# Reshaping a nanobody's interface with a Crp-type helix-turn-helix protein

The target was a protein from Gammaproteobacteria containing a Crp-type helix-turn-helix domain, a fold known for binding DNA. The site was a surface formed by several helices and adjoining loops, and the binder was a 115-residue nanobody.

Target sequence: MGNEIAKDQQIHTLLSSYTAEELTASFLLGLSSRYARLSLSPTRFLLPMTRGDIGEYLGLTVETVSRIFTPLQKIGLTSVTNRKIELLDIQNLREIISST

Starting nanobody: QVQLQESGGGLVQAGGSLRLSCAASGSTVSRYMTTWYRQAPGKQREWVATMLSSGFTAYASSVEGRFTLSRDNAKNTVYLQMNSLKPEDTAVYYCNLNRRRSDYWGQGTQVTVSS

A model of the two together, with the target as the first chain:
Amino acid sequence: MGNEIAKDQQIHTLLSSYTAEELTASFLLGLSSRYARLSLSPTRFLLPMTRGDIGEYLGLTVETVSRIFTPLQKIGLTSVTNRKIELLDIQNLREIISST
Amino acid sequence: QVQLQESGGGLVQAGGSLRLSCAASGSTVSRYMTTWYRQAPGKQREWVATMLSSGFTAYASSVEGRFTLSRDNAKNTVYLQMNSLKPEDTAVYYCNLNRRRSDYWGQGTQVTVSS
Repeated sequence: MGNEIAKDQQIHTLLSSYTAEELTASFLLGLSSRYARLSLSPTRFLLPMTRGDIGEYLGLTVETVSRIFTPLQKIGLTSVTNRKIELLDIQNLREIISST
Repeated sequence: QVQLQESGGGLVQAGGSLRLSCAASGSTVSRYMTTWYRQAPGKQREWVATMLSSGFTAYASSVEGRFTLSRDNAKNTVYLQMNSLKPEDTAVYYCNLNRRRSDYWGQGTQVTVSS
């Protein structure tokens, strides 16, 4: 599940140019693509890891990850309940990555 | 080293307005996610609003429609415009700049809304 996502994130991390929200959006979109390839829901899935695990994976503190999920949920791009995540607006999640 | 200076707090009557400023030095404010928090006496710190470095903004339900974030890159400052203030908005307001592993806080600025 994580190899292609990890490779992409390592490139972004090594460049040190990407923001925390870009890294997080790329992570969520990568999971979405993975689930789609498995013929599972690309928009409703369980996060396979804690916020702290996501932070270690992306090179972010757990506080940074939590600070990003709050506004993403509030502006309607995601919804998170008991580790179930819904990607409500994949197009605008992609815009976060490309708006740099 | 990034440093933050918050300003704009004070005493205001209910229904009034204040504009808080979070001025950054040592780095460009647009590289950071900017978050305002507030803490009233005896209460836990409450999230108020966030501007992502991309410019997207989000607000807590208690302030949505009344508070507005903006950024002036020339002055390296993020603003929180607070309109239609209520006594329950009384708190110390803190600005936080965050980028990946960097986490910077201002000193806080007191906002007091009298009834």

Nothing was measured: every structure and every effect on binding came from a model that predicts complexes and evaluates their interfaces. Residues are numbered sequentially along each chain, without an antibody numbering scheme. All replacements were in the nanobody, and each candidate was built from and compared with the reference, the best design up to that point.

## CDR3 and nearby positions

The starting design had no reliable placement on the target, so none of its residues had known partners. The first candidate combined T50->I/Y59->F in CDR2 with R99->K/R100->K in CDR3. Predicted affinity fell. The placement remained uncertain, leaving no contacts to explain the decline.

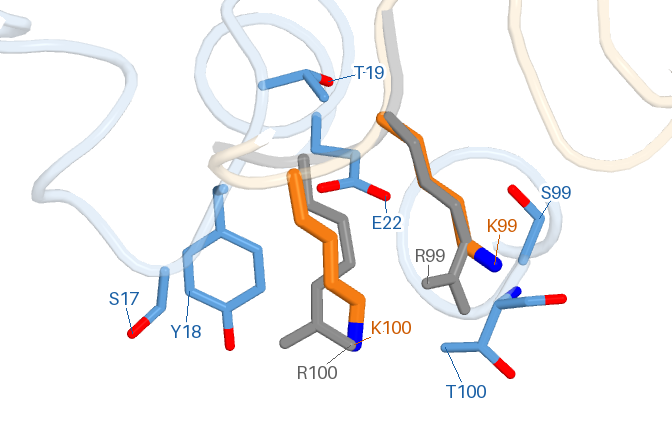
R99->K/R100->K near target residues S17, Y18, T19 and E22, with the old binder laid onto the new pose, old side chains in gray, new ones in orange and target residues in blue. Each close-up shows one of several predicted models, with close polar atoms joined by dashes; the description keeps to bonds found in a majority of the models.

R100->G removed a long, charged CDR3 side chain whose partners were likewise unknown. This candidate scored below the reference. Glycine may have loosened the loop, but without a dependable pose that was only a guess.

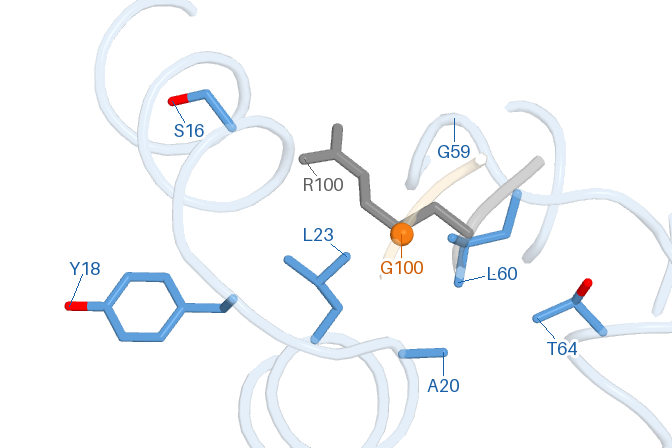
R100->G near target residues Y18, A20, L60 and T64.

N96->T exchanged one small polar residue for another at the base of CDR3, again with no established contact. Predicted affinity was essentially unchanged. The complex was still poorly defined, and the starting design remained the reference.

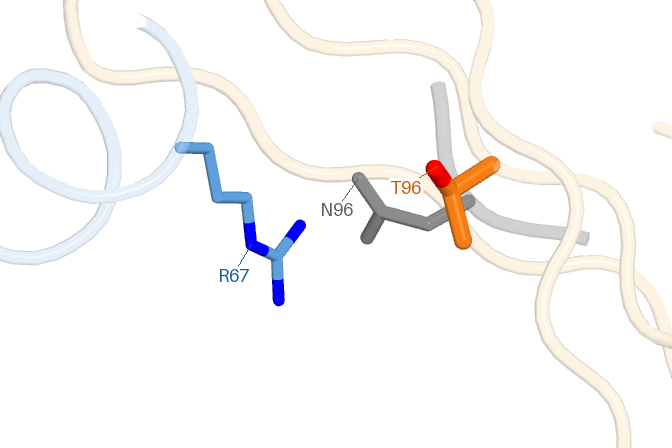
N96->T beside the target's R67.

N98->D turned a CDR3 amide with no assigned partner into a carboxylate of nearly the same shape. It was predicted to stabilize the complex and became the reference. A credible pose emerged, in which D98 formed a salt bridge with the target's R67 while touching and hydrogen bonding to the target's T64. Since the shape hardly changed, the negative charge probably supplied the anchor.

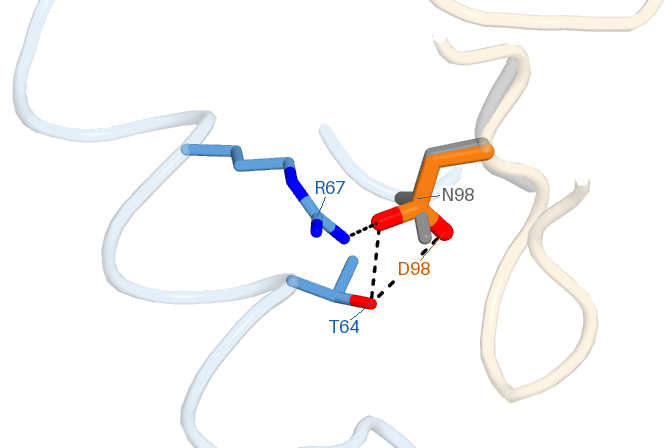
N98->D with target residues T64 and R67.

## The CDR2 face

F56->N replaced a CDR2 aromatic ring that rested against the target's I96. The replacement was expected to reduce affinity. Asparagine made no lasting contact with the target, suggesting that a short polar group could not stand in for a ring on this hydrophobic surface.

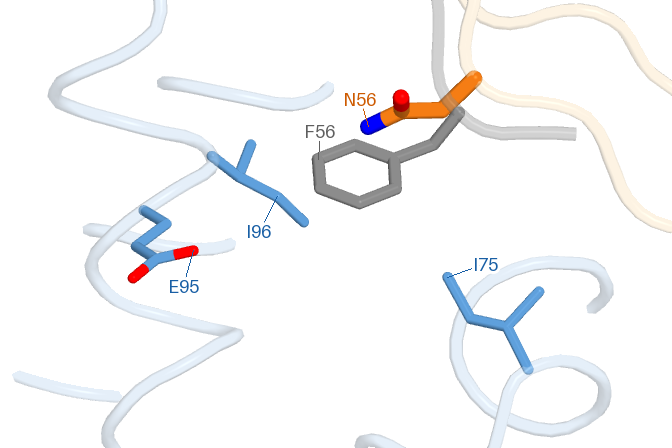
F56->N near target residues I75, E95 and I96.

The next candidate was L52->Y/S53->G/F56->I/R101->P. In the reference, L52 lay against the target's E21, and S53 hydrogen bonded to that glutamate through both backbone and side chain. F56 touched the target's I96, while R101 in CDR3 met the backbone of the target's G59. Predicted affinity fell sharply, and the pose became unreliable. Lost hydrogen bonds, the missing ring or altered loop shapes could each have contributed.

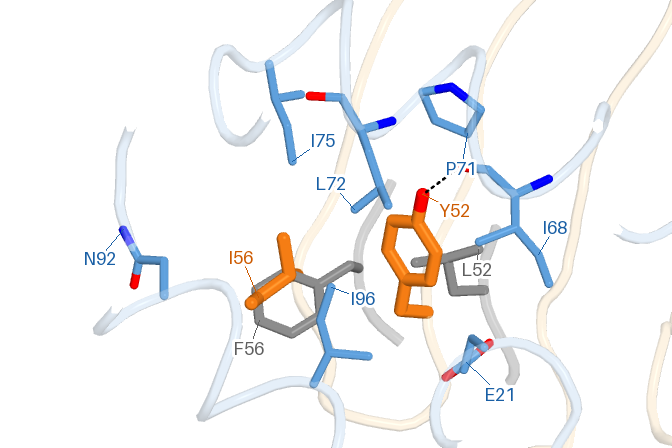
L52->Y/F56->I among target residues E21, I68, P71, L72 and I96.

## Contacts spread across the loops

R31->G/M33->I/D98->H/D103->N altered CDR1 and CDR3 together. R31 had no steady partner, M33 lay against the target's R67 and I68, and both aspartates formed salt bridges with that same arginine. The combination scored far below the reference, and the nanobody could no longer be placed with confidence. Removing both negative charges was a plausible cause, although the CDR1 replacements could not be excluded.

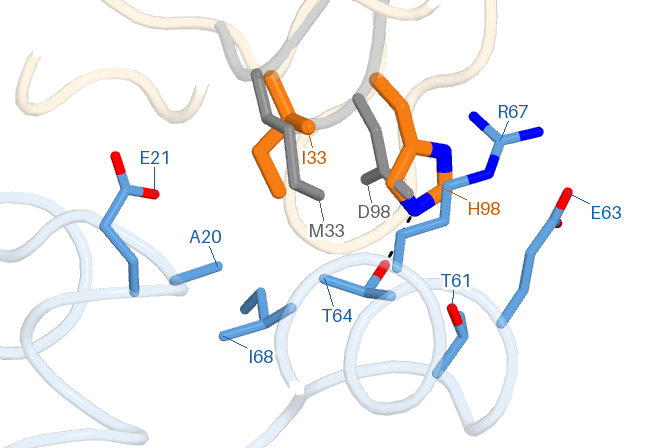
M33->I/D98->H near target residues T64, R67 and I68.

In S53->A/A58->S/N96->T/R99->H, the original residues reached widely across the target: S53 hydrogen bonded to its E21, A58 touched its P71 and K74, N96 grazed its R67, and R99 bonded to the backbone of its S16. The set was predicted to destabilize the complex severely. No trustworthy pose remained. Losing the hydroxyl at position 53 may have mattered, and the earlier neutral result for N96->T said little here, because it came from a design without a defined pose.

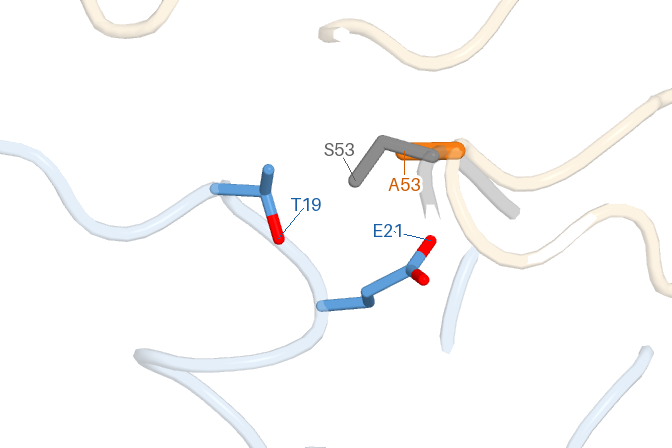
S53->A beside target residues T19 and E21.

Another candidate carried S54->D/A58->Y/N96->E/D103->Q. The backbone of S54 had hydrogen bonded to the target's E21, A58 had sat against the target's P71 and K74, and N96 and D103 had faced the target's R67. Predicted affinity dropped steeply, and the placement again became uncertain. Possible reasons included an acid too close to the target's glutamate, a tyrosine crowding the helix and the loss of the D103 salt bridge.

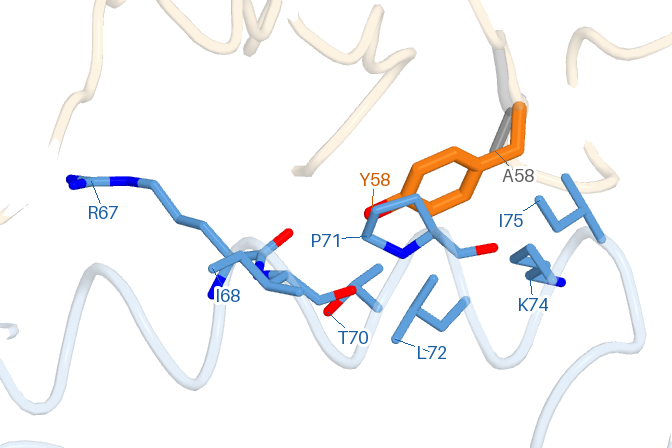
A58->Y near target residues T70, P71, K74 and I75, with the variant laid onto the earlier design's pose.

## Around CDR2 positions 52 and 56

L52->W enlarged a side chain whose only partner had been the target's E21. Predicted affinity rose, and this candidate, which retained D98, became the reference. Tryptophan kept the contact with E21 and also reached the target's I68, L72 and I96, so its broad ring probably covered hydrophobic surface that leucine had left open.

The neighboring residues adjusted too. The nanobody's W47 and F56 gained contact with the target's P71, and the backbone of Y59 took over from S61 in hydrogen bonding to the target's K74.

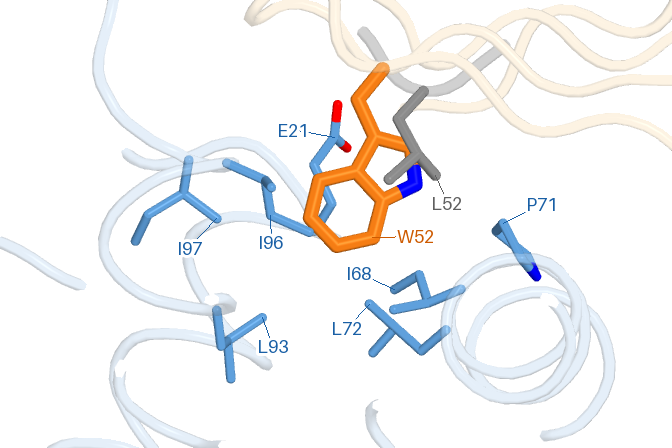
L52->W among target residues E21, I68, L72 and I96.

F56->L swapped the ring, which now spanned the target's P71, I75 and I96, for a smaller hydrophobic group. It was expected to reduce affinity greatly. Leucine held only I96. The nanobody's W52 shifted toward the target's P71 and away from I68 and I96, and Y59 lost its bond to the target's K74. Hydrophobicity alone was apparently insufficient, and the phenyl ring seemed to help position its neighbor.

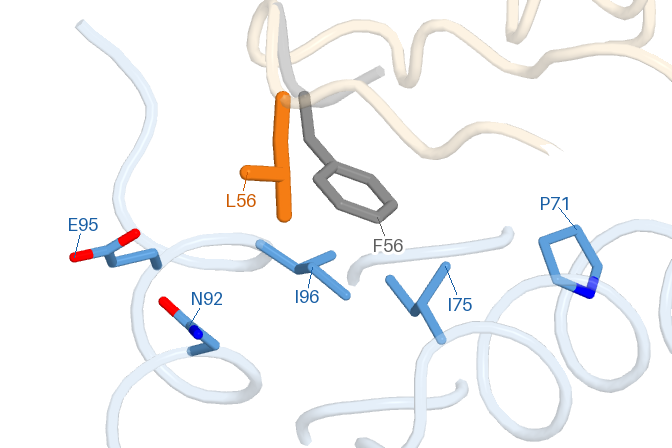
F56->L with target residues P71, I75 and I96.

M33->L/W52->L/S54->A/D98->N restored two starting residues and changed two others. M33 had touched the target's R67 and I68, W52 had covered the patch around the target's L72, S54 had bonded to the backbone of the target's I96, and D98 had engaged the target's T64 and R67. This candidate scored well below the reference.

L33 kept methionine's partners, but L52 touched only the target's P71, and A54 made just glancing contacts. N98 still bonded to the target's T64 but lacked the salt bridge. Losses at positions 52 and 98 agreed with the earlier single replacements, although their separate shares here were unknown.

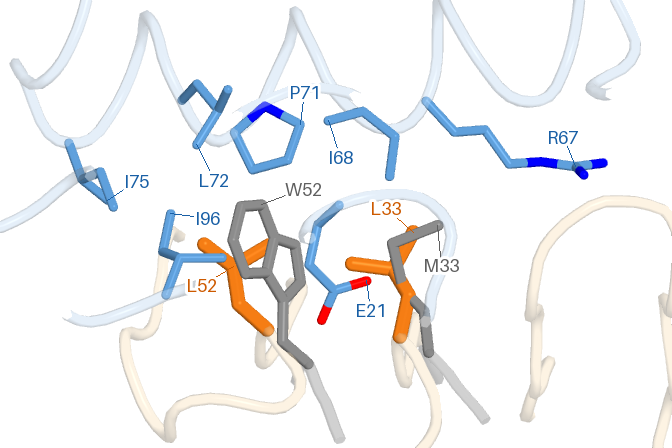
M33->L/W52->L near target residues R67, I68, P71 and L72.

## The CDR3 tip and the CDR2 rim

R31->H/W52->H/A58->W/R100->S touched all three loops. R31 had brushed the target's T19, W52 had occupied the hydrophobic patch, and A58 had met the target's P71. R100 had lain against the target's A20 and L60 and hydrogen bonded to its L15, Y18 and T64. Predicted affinity fell a long way, with no reliable pose left. Shrinking residue 52 while greatly enlarging residue 58 may have spoiled the fit, but no replacement could be singled out.

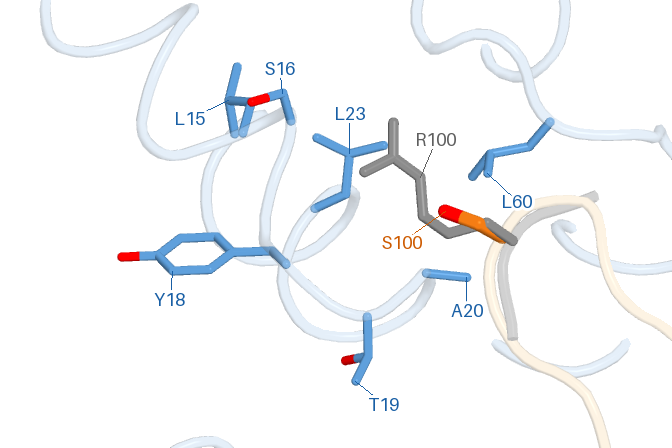
R100->S near target residues L15, Y18, A20 and L60, with the variant laid onto the earlier design's pose.

D103->Y put a neutral aromatic residue in place of an aspartate paired with the target's R67. The change was predicted to destabilize the complex strongly, and the pose lost its definition even with D98 present. Together with the asparagine and glutamine candidates, this suggested a need for negative charge here, though tyrosine's bulk may also have interfered.

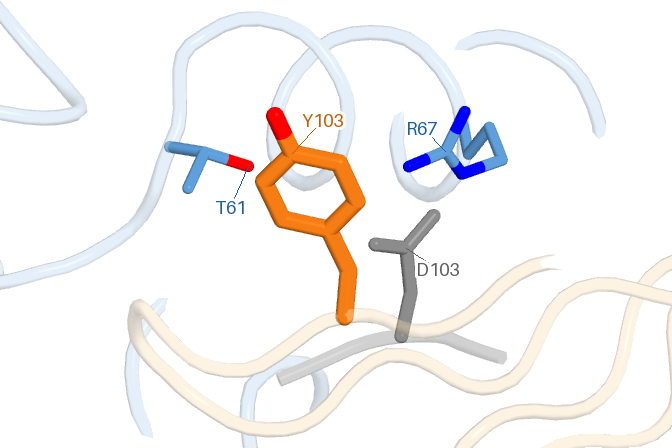
D103->Y near target residues T61 and R67.

F56->D introduced an acid where the ring touched the target's P71, I75 and I96. It scored far below the reference and could not be placed reliably. Like asparagine and leucine, aspartate lacked the ring's reach, and burying its charge against nonpolar residues would probably have added a further cost.

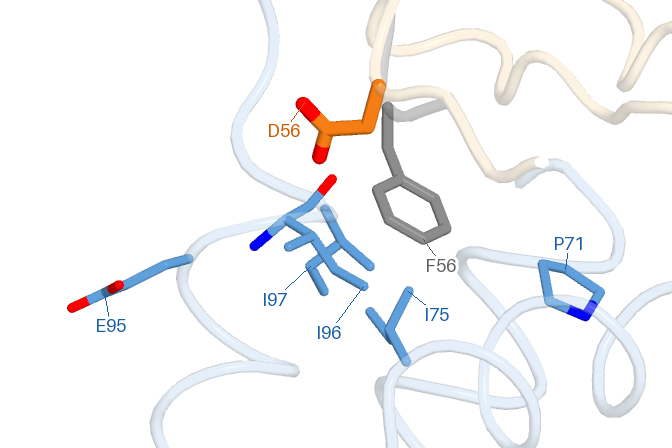
F56->D near target residues P71, I75, E95 and I96, with the variant laid onto the earlier design's pose.

S53->T/S54->K/R100->G/S102->T changed both CDR2 and CDR3. S53 had hydrogen bonded to the target's E21, and S54 to the backbone of the target's I96. R100 had reached the target's L15, Y18, A20, L60 and T64, whereas S102 had no steady partner. The combination was expected to enhance affinity and became the reference.

T53 preserved the bonds to the target's E21 and added contact with its T19. K54 formed a salt bridge with the target's E22 and touched its T100. G100 gave up arginine's side-chain contacts but kept the backbone bond to the target's T64 and gained one to the backbone of its T61. T102 made no lasting contact. The new charge pair and the backbone fit were plausible sources of the gain, but neither was isolated. R100->G alone had lowered predicted affinity in the starting design, so its effect may have depended on context.

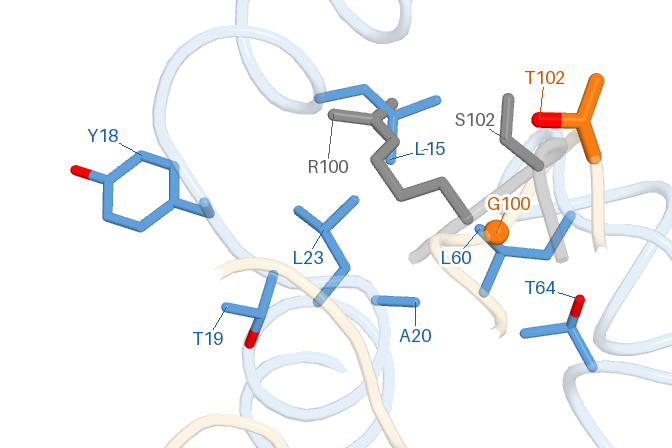
R100->G/S102->T near target residues L15, Y18, A20, L60 and T64.

## The interface as a whole

That candidate was the best overall. It carried L52->W/S53->T/S54->K/N98->D/R100->G/S102->T, had a confidently modelled interface and scored far above the starting design.

Final nanobody: QVQLQESGGGLVQAGGSLRLSCAASGSTVSRYMTTWYRQAPGKQREWVATMWTKGFTAYASSVEGRFTLSRDNAKNTVYLQMNSLKPEDTAVYYCNLDRGRTDYWGQGTQVTVSS

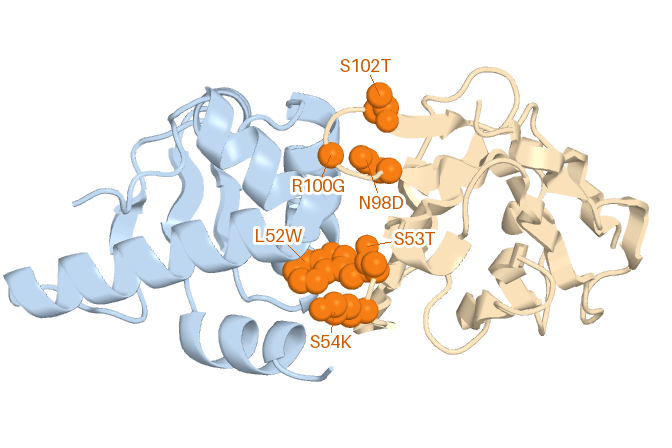
The final complex, with the target in pale blue, the nanobody in pale orange and side chains that differ from the start as orange spheres.

The predictions favored two main anchors. One was acidic: nanobody D98 and D103 paired with the target's R67, supported by Y37, N96 and M33. The other was aromatic: nanobody W52 and F56 covered the target's I68, P71, L72, I75 and I96, with W47 alongside.

With less certainty, they favored a hydroxyl at position 53 for the target's E21, a positive charge at 54 for its E22, a small residue at 58 against its P71, and a CDR3 backbone able to bond to its T61 and T64. The changes to avoid were removing either acid beside the target's R67 and putting smaller or polar side chains in place of the rings at 52 and 56.